# Side-chain changes in a nanobody against a Lysobacter Hpt domain protein

The target is an Hpt domain protein from Lysobacter.

Target sequence: MTIHFPELAKLLENDQNKLQRVVWEFYRSSIKDLRRLEQAAAANEWQSVQRLAQRIQIGCLQLGEHDAANAAAGLAHSSAEFFADAYRQSLPQIVQTLDRAEEFVARGIAERNLPPDSAGVDITRH

Starting nanobody (VHH), numbered sequentially along the chain: EVQLVESGGGLVQPGGSLRLSCAASGRTDSLEIMAWFRQAPGQEREFVAGIFLGLRLTLYADSVRGRFTNSRDNSKNTLYLQMNSLRAEDTAVYYCAAQKELDLDNPTSPSSFDYWGQGTLVTVSS

The predicted pose of the binder on its target:
């Protein structure tokens, strides 16, 4: 079963190259933003936490990943008092979307680099 | 900005094994692929194996799949190539290479790699 992003795929008219590129840019950007968000929270920079969470939220919405977008929205409204709980509640849904994005991009790369007659995709996952 | 230094080449009999190392230094946190290429006399450089540093993906050329293992240590500063069941056609100069920004369309093309080591010679002969 192929992991896909049906709303985004429809928007891009099923152009698999564009879909791969958009999902890759989302994944790369969101991983960096999540790390920066954690650093900002540790430094009590709550305006930065809000801004980074909103960027992740927008990316999730563009992919049609609504549960992850709602989770990111929850982080965007957090504060020093509530961040730990909000992060604990929100992180699993965001990570789930990030894992799906990573797998989608990795599989697409592997498929382009395997012989046409291969029975399967040789993906070494950690 | 990034320096790559290969080691571990040498002379080995058919069926033998060697382990190549690539030490990376400089601004290595910006790299998105580290890979091994090889070049035999009279041949073009060819992709051997690559690890995608933002994705949990390792690719192998068909000619080495099942015999070579590409890995990276926990520090992310050293790339290894374990070469088993070596054959005469594996004789080549092996190069470590790195891409700063993943070329999603041509991830294994030599032209997509920004940094190159000086190479280490592997000779498989009786």
């Amino acid at each position: 079963m192929t992991i896909h992003f049906p709303e985004l795929a429809k928007l891009l008219e099923n152009d698999q190259n564009k879909l791969q590129r958009v999902v890759w840019e989302f994944y790369r950007s969101s991983i960096k933003d999540l790390r920066r968000l954690e650093q900002a929270a540790a430094a009590n920079e709550w305006q930065s936490v809000q801004r980074l969470a909103q960027r992740i939220q927008i990316g999730c919405l563009q992919l049609g990943e609504h549960d992850a977008a709602n989770a990111a929205a929850g982080l965007a409204h957090s504060s020093a008092e509530f961040f730990a709980d909000a992060y604990r509640q929100s992180l699993p849904q965001i990570v789930q979307t990030l894992d799906r994005a990573e797998e989608f991009v990795a599989r697409g790369i592997a498929e382009r680099n395997l012989p046409p007659d291969s029975a399967g995709v040789d993906i070494t996952r950690h | 900005e990034v320096q790559l230094v290969e080691s571990g080449g040498g002379l080995v009999q058919p069926g033998g094994s060697l382990r190549l190392s690539c030490a990376a230094s400089g601004r290595t946190d910006s790299l998105e692929i580290m890979a091994w290429f090889r070049q035999a006399p009279g041949q073009e450089r060819e992709f051997v194996a690559g690890i995608f540093l933002g994705l949990r993906l390792t690719l192998y050329a068909d000619s080495v799949r099942g015999r070579f293992t590409n890995s990276r240590d926990n520090s992310k500063n050293t790339l290894y190539l374990q070469m088993n069941s070596l054959r005469a056609e594996d004789t080549a100069v092996y190069y470590c290479a790195a891409q700063k920004e993943l070329d999603l369309d041509n991830p294994t093309s030599p032209s997509s790699f920004d940094y190159w080591g000086q190479g280490t010679l592997v000779t498989v002969s009786s």

All structures and effects on binding described here come from computation, and none has been measured.

## 1. Leu55→Phe

With Leu55→Phe in CDR2, computed binding goes down sharply. In the starting design, which is the initial baseline, the leucine lies against target Trp24, Tyr27, Glu102 and Val105. The variant cannot be placed reliably, so its contacts are unknown, although a rigid ring may fit poorly where a branched aliphatic chain sits.

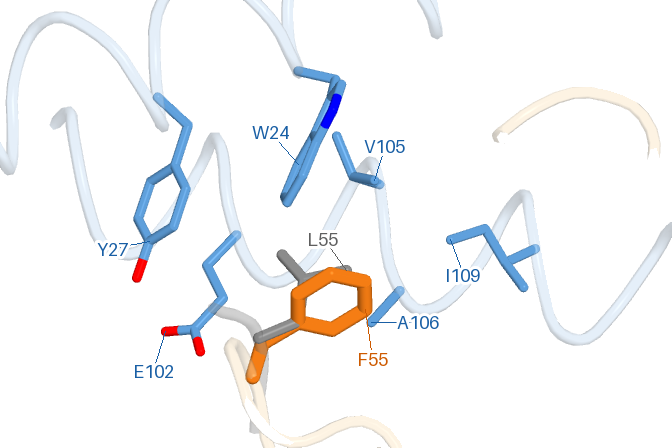
Leu55→Phe beside target Trp24, Tyr27, Glu102 and Val105, with the old side chain gray, the new one orange and target residues blue. Only one of the repeated predictions is pictured each time, with dashes for its possible hydrogen bonds; a bond that most other predictions lack is treated as absent in the text.

## 2. Glu32→Trp

The CDR1 change Glu32→Trp is predicted to be harmless but brings no gain, and the baseline stands. Glutamate touches target Trp24 and forms a salt bridge with target Arg28. Tryptophan rests against both without the charge pairing, so its broad ring may compensate for the missing bridge.

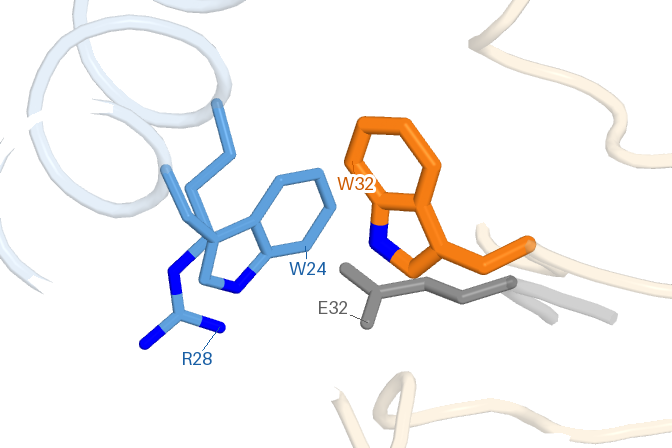
Glu32→Trp with target Trp24 and Arg28.

## 3. Leu102→Ser + Leu104→Phe

Leu102→Ser + Leu104→Phe, both in CDR3, ranks lower than the baseline. Ser102 still touches target Trp24. At binder position 104, phenylalanine keeps target Gln20 and Arg21 but trades packing against Ile109 for Trp24 and Arg112. Binder Arg56 also loses several interactions, including its salt bridge to target Asp99. Neither change can be blamed individually, and both are dropped.

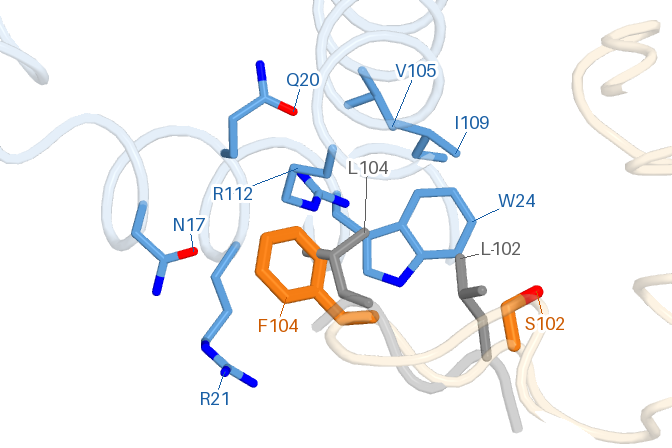
Leu102→Ser + Leu104→Phe near target Gln20, Arg21, Trp24, Ile109 and Arg112.

## 4. Glu32→Asp + Leu55→Lys

The pair Glu32→Asp + Leu55→Lys is computed to be unfavorable and is not kept. The shorter acid preserves the salt bridge to target Arg28. Lysine pairs with target Asp99 in a shifted pose, but gives up the leucine's contacts with target Trp24, Tyr27 and Val105. A new charge pair appears to be a poor exchange for that hydrophobic packing.

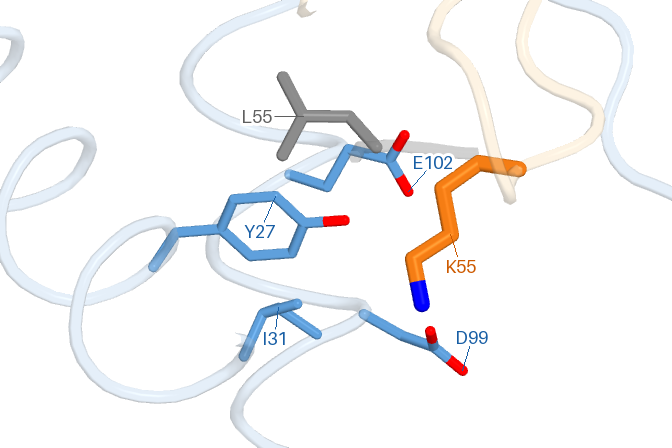
Leu55→Lys near target Tyr27, Ile31, Asp99 and Glu102, with the old binder superimposed on the new pose.

## 5. Leu55→Lys

On its own, Leu55→Lys also underperforms in silico. The lysine only grazes target Glu102 and His126, the pose moves, and the backbone hydrogen bond from binder Gly54 to target Tyr27 disappears. Lysine is thus sufficient for a predicted loss, probably because its charge is unsuited to a largely nonpolar site. Leucine stays.

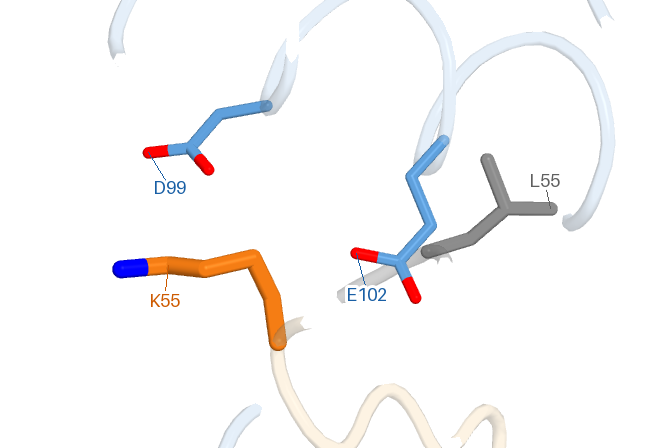
Leu55→Lys near target Asp99 and Glu102, with the old binder overlaid on the new pose.

## 6. Leu57→Trp

Computed binding goes down with Leu57→Trp in CDR2, leaving the baseline unchanged. Leucine covers Ala106 and Ile109 on a target helix. Tryptophan keeps Ala106 and reaches target Glu102, Glu103, Ile123 and Arg125, but leaves Ile109. Nearby, binder Leu55 loses target Val105, and binder Arg56 loses its backbone hydrogen bond to target Glu102. The large ring seems to gain contacts at its neighbors' expense.

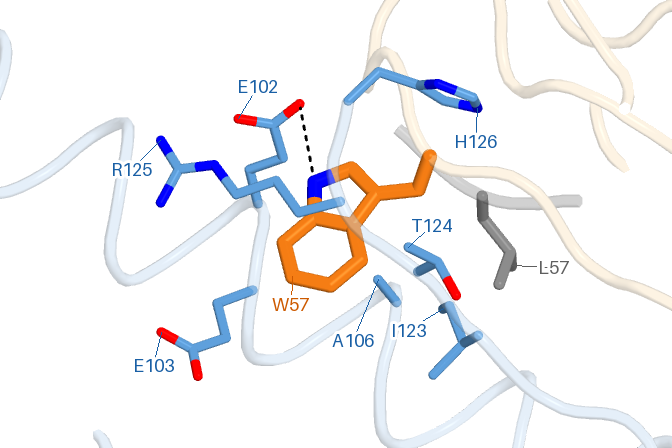
Leu57→Trp among target Glu102, Glu103, Ala106, Ile123 and Arg125.

## 7. Leu55→Phe + Lys100→Glu

Leu55→Phe + Lys100→Glu ranks far lower and is discarded. Phenylalanine here touches the same target residues as leucine, but the links from binder Gly54 to target Tyr27 and from binder Arg56 to target Asp99 are lost. CDR3 position 100 makes no persistent contact with either charge. Step 1 makes the ring the likelier cause, though the charge reversal may contribute.

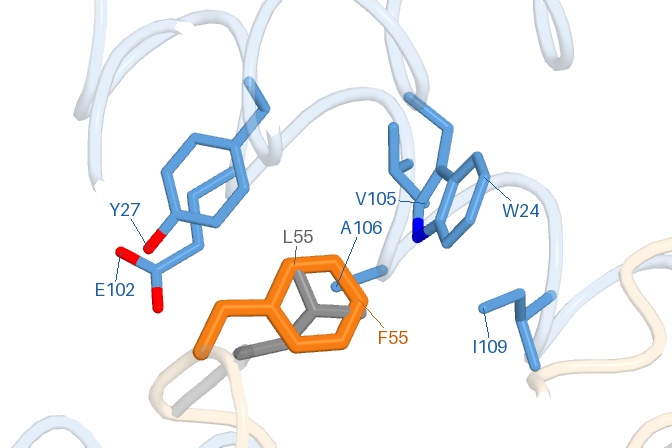
Leu55→Phe with target Trp24, Tyr27, Glu102 and Val105.

## 8. Arg56→Gly + Leu59→Ser

Together, the CDR2 changes Arg56→Gly + Leu59→Ser are predicted to be harmful, and neither is retained. Glycine removes the arginine's salt bridges to target Asp99 and Glu102. Serine gives up the leucine's contacts with target Ala110 and Asn113 and only brushes target Val121 to Ile123 as the binder shifts. The lost charge pairing is a plausible cause, but this step does not isolate it.

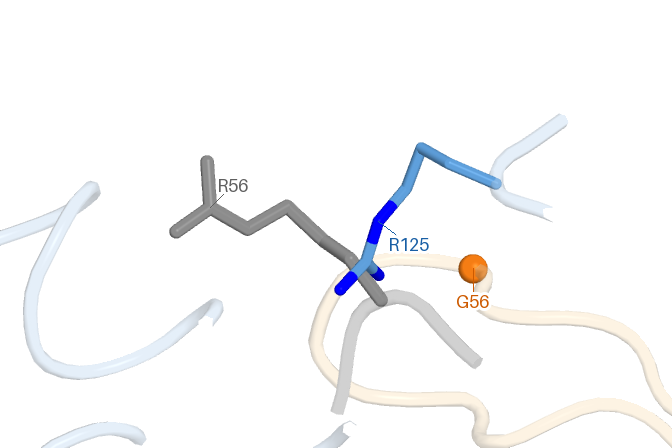
Arg56→Gly near target Arg125, with the old binder superimposed on the new pose.

## 9. Leu59→Phe

Leu59→Phe is computed to be strongly unfavorable, so the baseline holds. Leucine sits against target Ala110 and Asn113, whereas the variant has no dependable docked arrangement. There may be too little room for an aromatic ring beside this target helix.

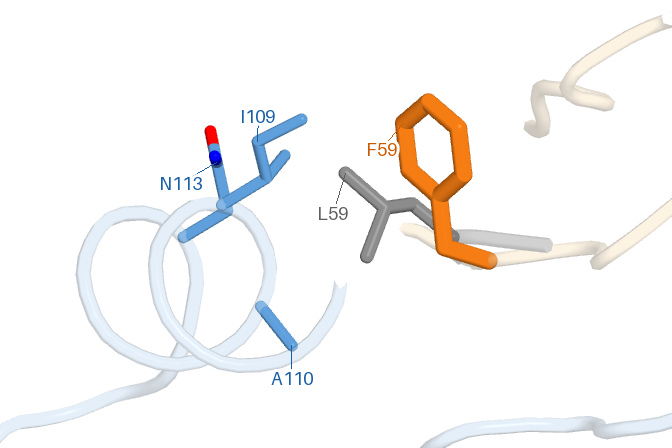
Leu59→Phe near target Ile109, Ala110 and Asn113, with the variant overlaid on the earlier design's pose.

## 10. Glu32→Asp + Leu59→Gly

With Glu32→Asp + Leu59→Gly, computed binding goes up, and this design becomes the baseline. Asp32 keeps the salt bridge to target Arg28 and lies against both Arg28 and Trp24. Gly59 only skims target Asp122 and Ile123.

The pose shifts, bringing binder Phe47 onto target Val121 and binder Phe52 onto target Ile123, while binder Ser30 gains a backbone hydrogen bond to target Arg28. Binder Arg56 and Asp62 lose target Asp99 and Pro115, respectively. Removing the leucine side chain may let the target's C-terminal strand approach, but the credit belongs to the pair.

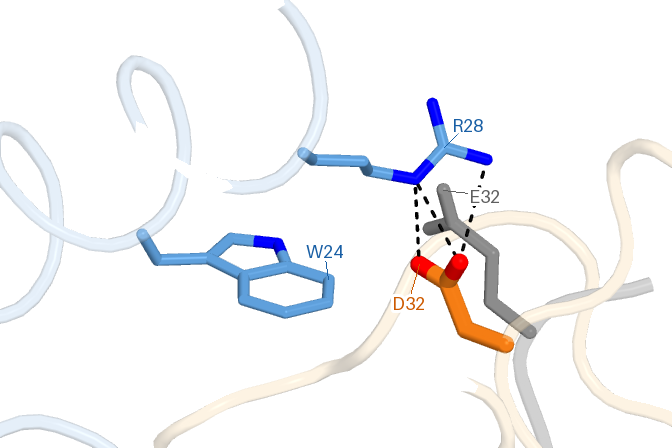
Glu32→Asp with target Trp24 and Arg28.

## 11. Asn106→Ser

Asn106→Ser in CDR3 ranks about level with the new baseline and is not adopted. Neither side chain holds a steady contact with the target, which is consistent with the indifference to this polar exchange.

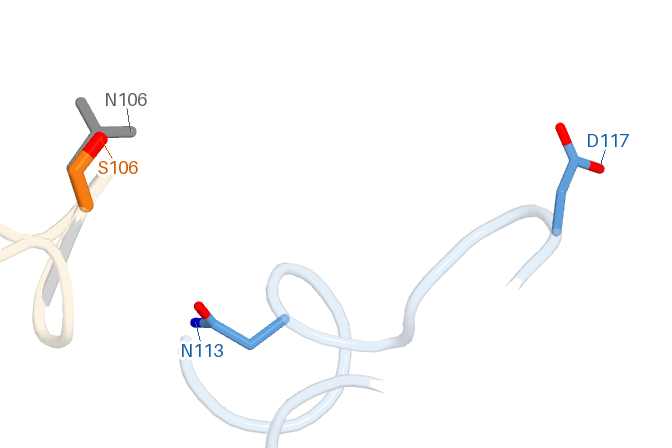
Asn106→Ser with target Asn113 and Asp117.

## 12. Pro107→Arg

The CDR3 change Pro107→Arg underperforms severely in silico and is set aside. Proline makes only glancing contact with target Ile109, Asn113 and Ile123, and no trustworthy pose emerges for arginine. A long, charged side chain may be hard to accommodate here, or the loop may depend on proline's restricted backbone.

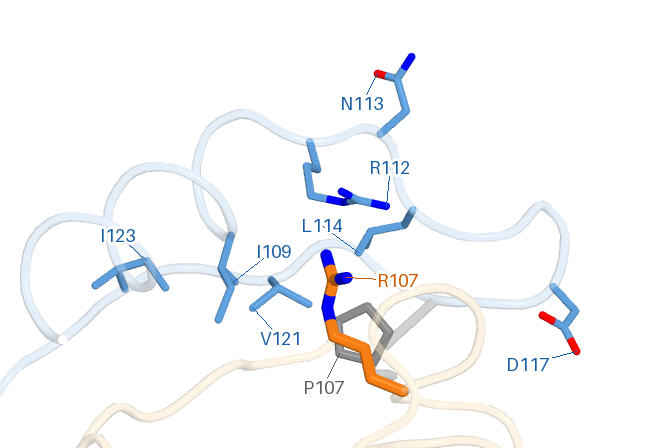
Pro107→Arg near target Ile109, Arg112, Asn113 and Ile123.

## 13. Gly54→Glu

Gly54→Glu in CDR2 is predicted to be helpful and joins the baseline. The backbone hydrogen bond to target Tyr27 survives, and the new carboxylate forms a salt bridge with target Arg35. The gain probably comes from reaching an additional positive charge while preserving the existing interaction.

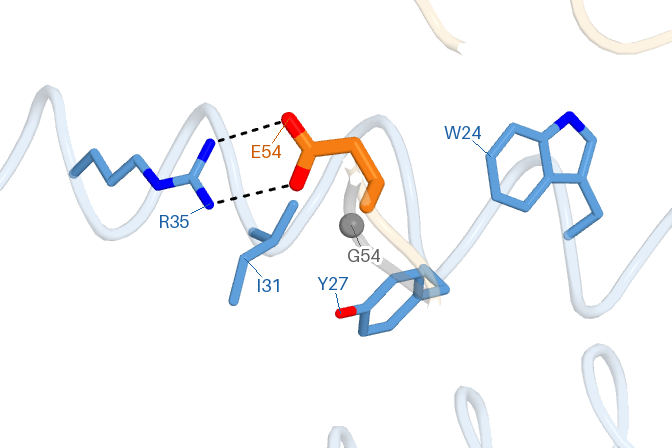
Gly54→Glu with target Trp24, Tyr27, Ile31 and Arg35.

## 14. Leu57→Phe

After Leu57→Phe, computed binding goes down steeply, and leucine is retained. In this baseline it contacts target Ala106, Ile109, Ile123 and Arg125, with a backbone hydrogen bond to His126. Phenylalanine picks up target Glu102 but loses Ile109 and that bond, and the salt bridge from binder Arg65 to target Asp122 breaks. As in step 6, an aromatic ring seems to unsettle the surrounding interface.

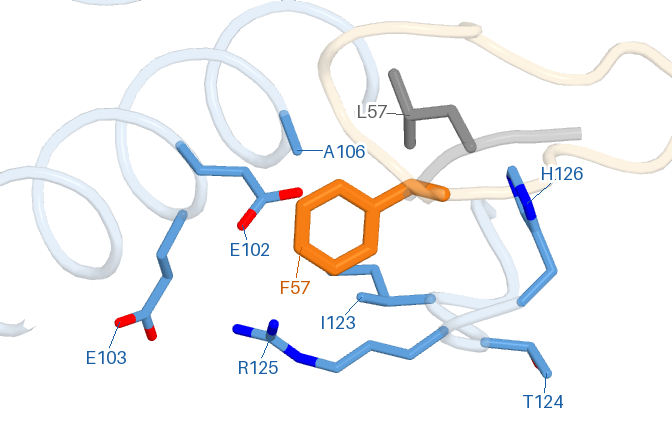
Leu57→Phe among target Glu102, Ala106, Ile123, Arg125 and His126.

## 15. Phe52→Leu + Leu57→Met

The CDR2 combination Phe52→Leu + Leu57→Met ranks far lower and is not carried forward. Both original residues touch target Ile109 and Ile123, spanning helix and strand. The variant yields no reliable placement, so contacts cannot explain the loss. Since both replacements are hydrophobic, shape probably matters at one or both positions.

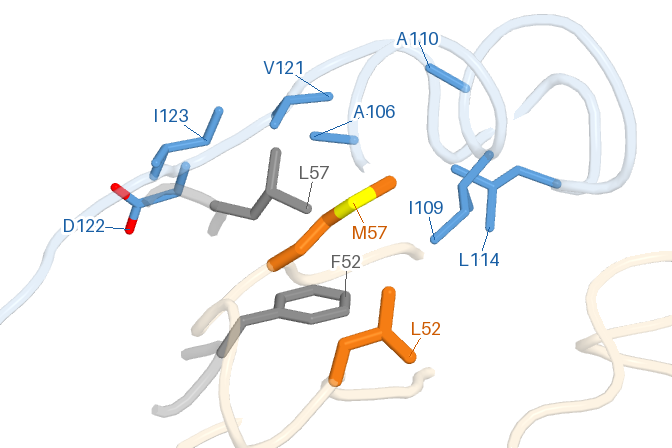
Phe52→Leu + Leu57→Met near target Ala106, Ile109, Val121 and Ile123.

## 16. Pro107→Ser

Pro107→Ser is computed to be unfavorable, and proline stays. It now rests against target Asn113, which serine scarcely reaches, and the variant also loses the backbone hydrogen bond from binder Lys100 to target Arg28. That both a small and a large replacement rank lower suggests that proline helps hold CDR3 in shape.

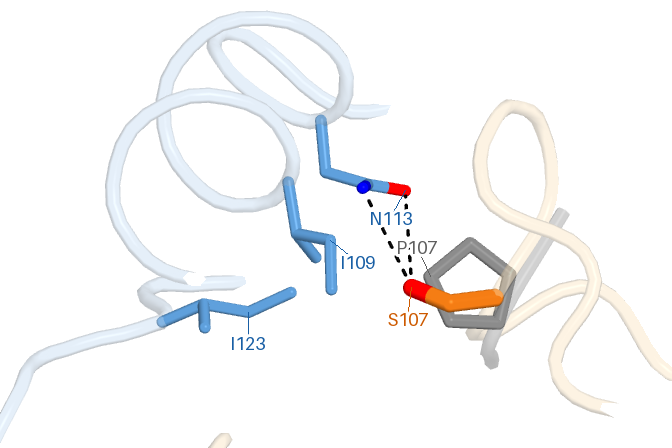
Pro107→Ser with target Ile109, Asn113 and Ile123.

## 17. Asp29→Ser

Asp29→Ser in CDR1 leaves computed binding essentially unchanged, and the baseline keeps aspartate. Either residue makes only marginal contact with target Lys32, so the negative charge appears to contribute little here.

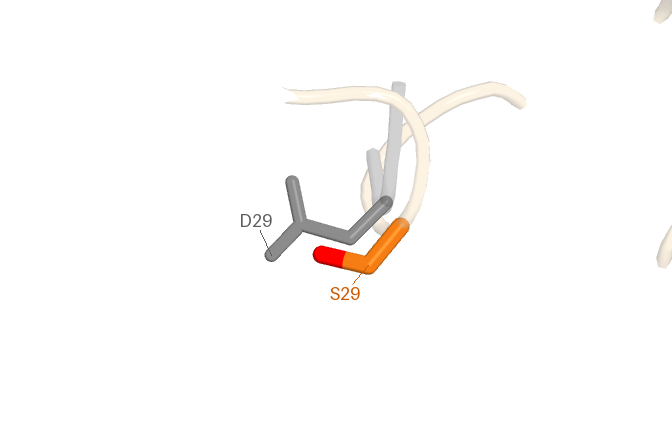
Asp29→Ser, with no target residue near enough to be drawn.

## 18. Asp105→Tyr

Asp105→Tyr in CDR3 outperforms the baseline in silico and is kept. Aspartate forms salt bridges with target Arg21 and Arg112. Tyrosine gives up both, but hydrogen-bonds to target Asn17 and lies against Asn17 and Arg112. Salt bridges carry a cost in lost hydration, which may explain why ring packing with a hydrogen bond is favored here.

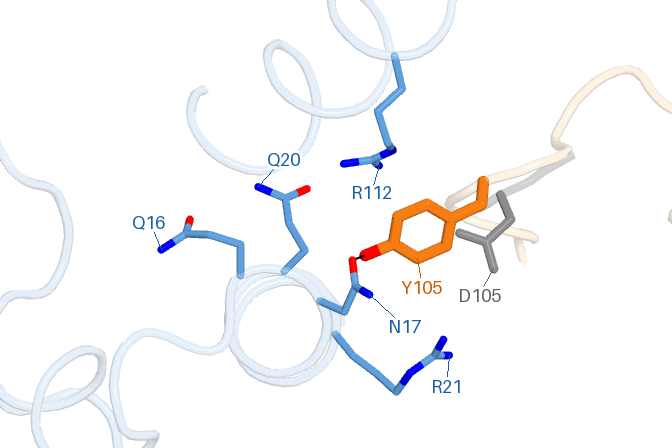
Asp105→Tyr with target Asn17, Gln20, Arg21 and Arg112.

## The final design and what the target favors

The best design carries Glu32→Asp + Gly54→Glu + Leu59→Gly + Asp105→Tyr. It ranks far higher than the start, and its interface is predicted with confidence.

Final sequence: EVQLVESGGGLVQPGGSLRLSCAASGRTDSLDIMAWFRQAPGQEREFVAGIFLELRLTGYADSVRGRFTNSRDNSKNTLYLQMNSLRAEDTAVYYCAAQKELDLYNPTSPSSFDYWGQGTLVTVSS

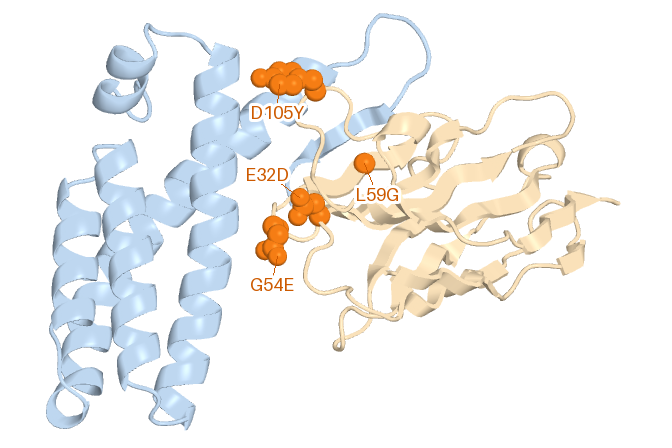
The whole final complex, with the target pale blue, the binder pale orange and side chains that differ from the start as orange spheres.

The predictions favor a closely fitted hydrophobic center in CDR2. Binder Leu55 meets target Trp24, Tyr27 and Val105, while binder Phe52 and Leu57 cover target Ile109 and Ile123. Leucine is preferred to the alternatives tried at both 55 and 57. In CDR3, Leu102 and Leu104 extend the packing around target Trp24, tyrosine is favored over aspartate at 105, and proline is preferred at 107.

Around this center, the modelled interface pairs opposite charges: binder Asp32 with target Arg28, binder Glu54 with target Arg35, and binder Arg56 with target Glu102. The acid at 32 may be dispensable, since tryptophan is tolerated there in the starting design. Glycine at 59, tested only alongside Asp32, accompanies a pose in which the target's C-terminal strand runs along the binder. There, binder Thr58 and Tyr60 make backbone hydrogen bonds with target Thr124 and Asp122, and binder Arg65 adds a salt bridge to Asp122.

The predictions disfavor aromatic rings at binder positions 55, 57 and 59, lysine at 55, and replacement of Pro107, while serine at the peripheral positions 29 and 106 makes little difference. Overall, they favor preserving the shape of the center, leaving room for the target's strand, and adding complementary contacts at the rim.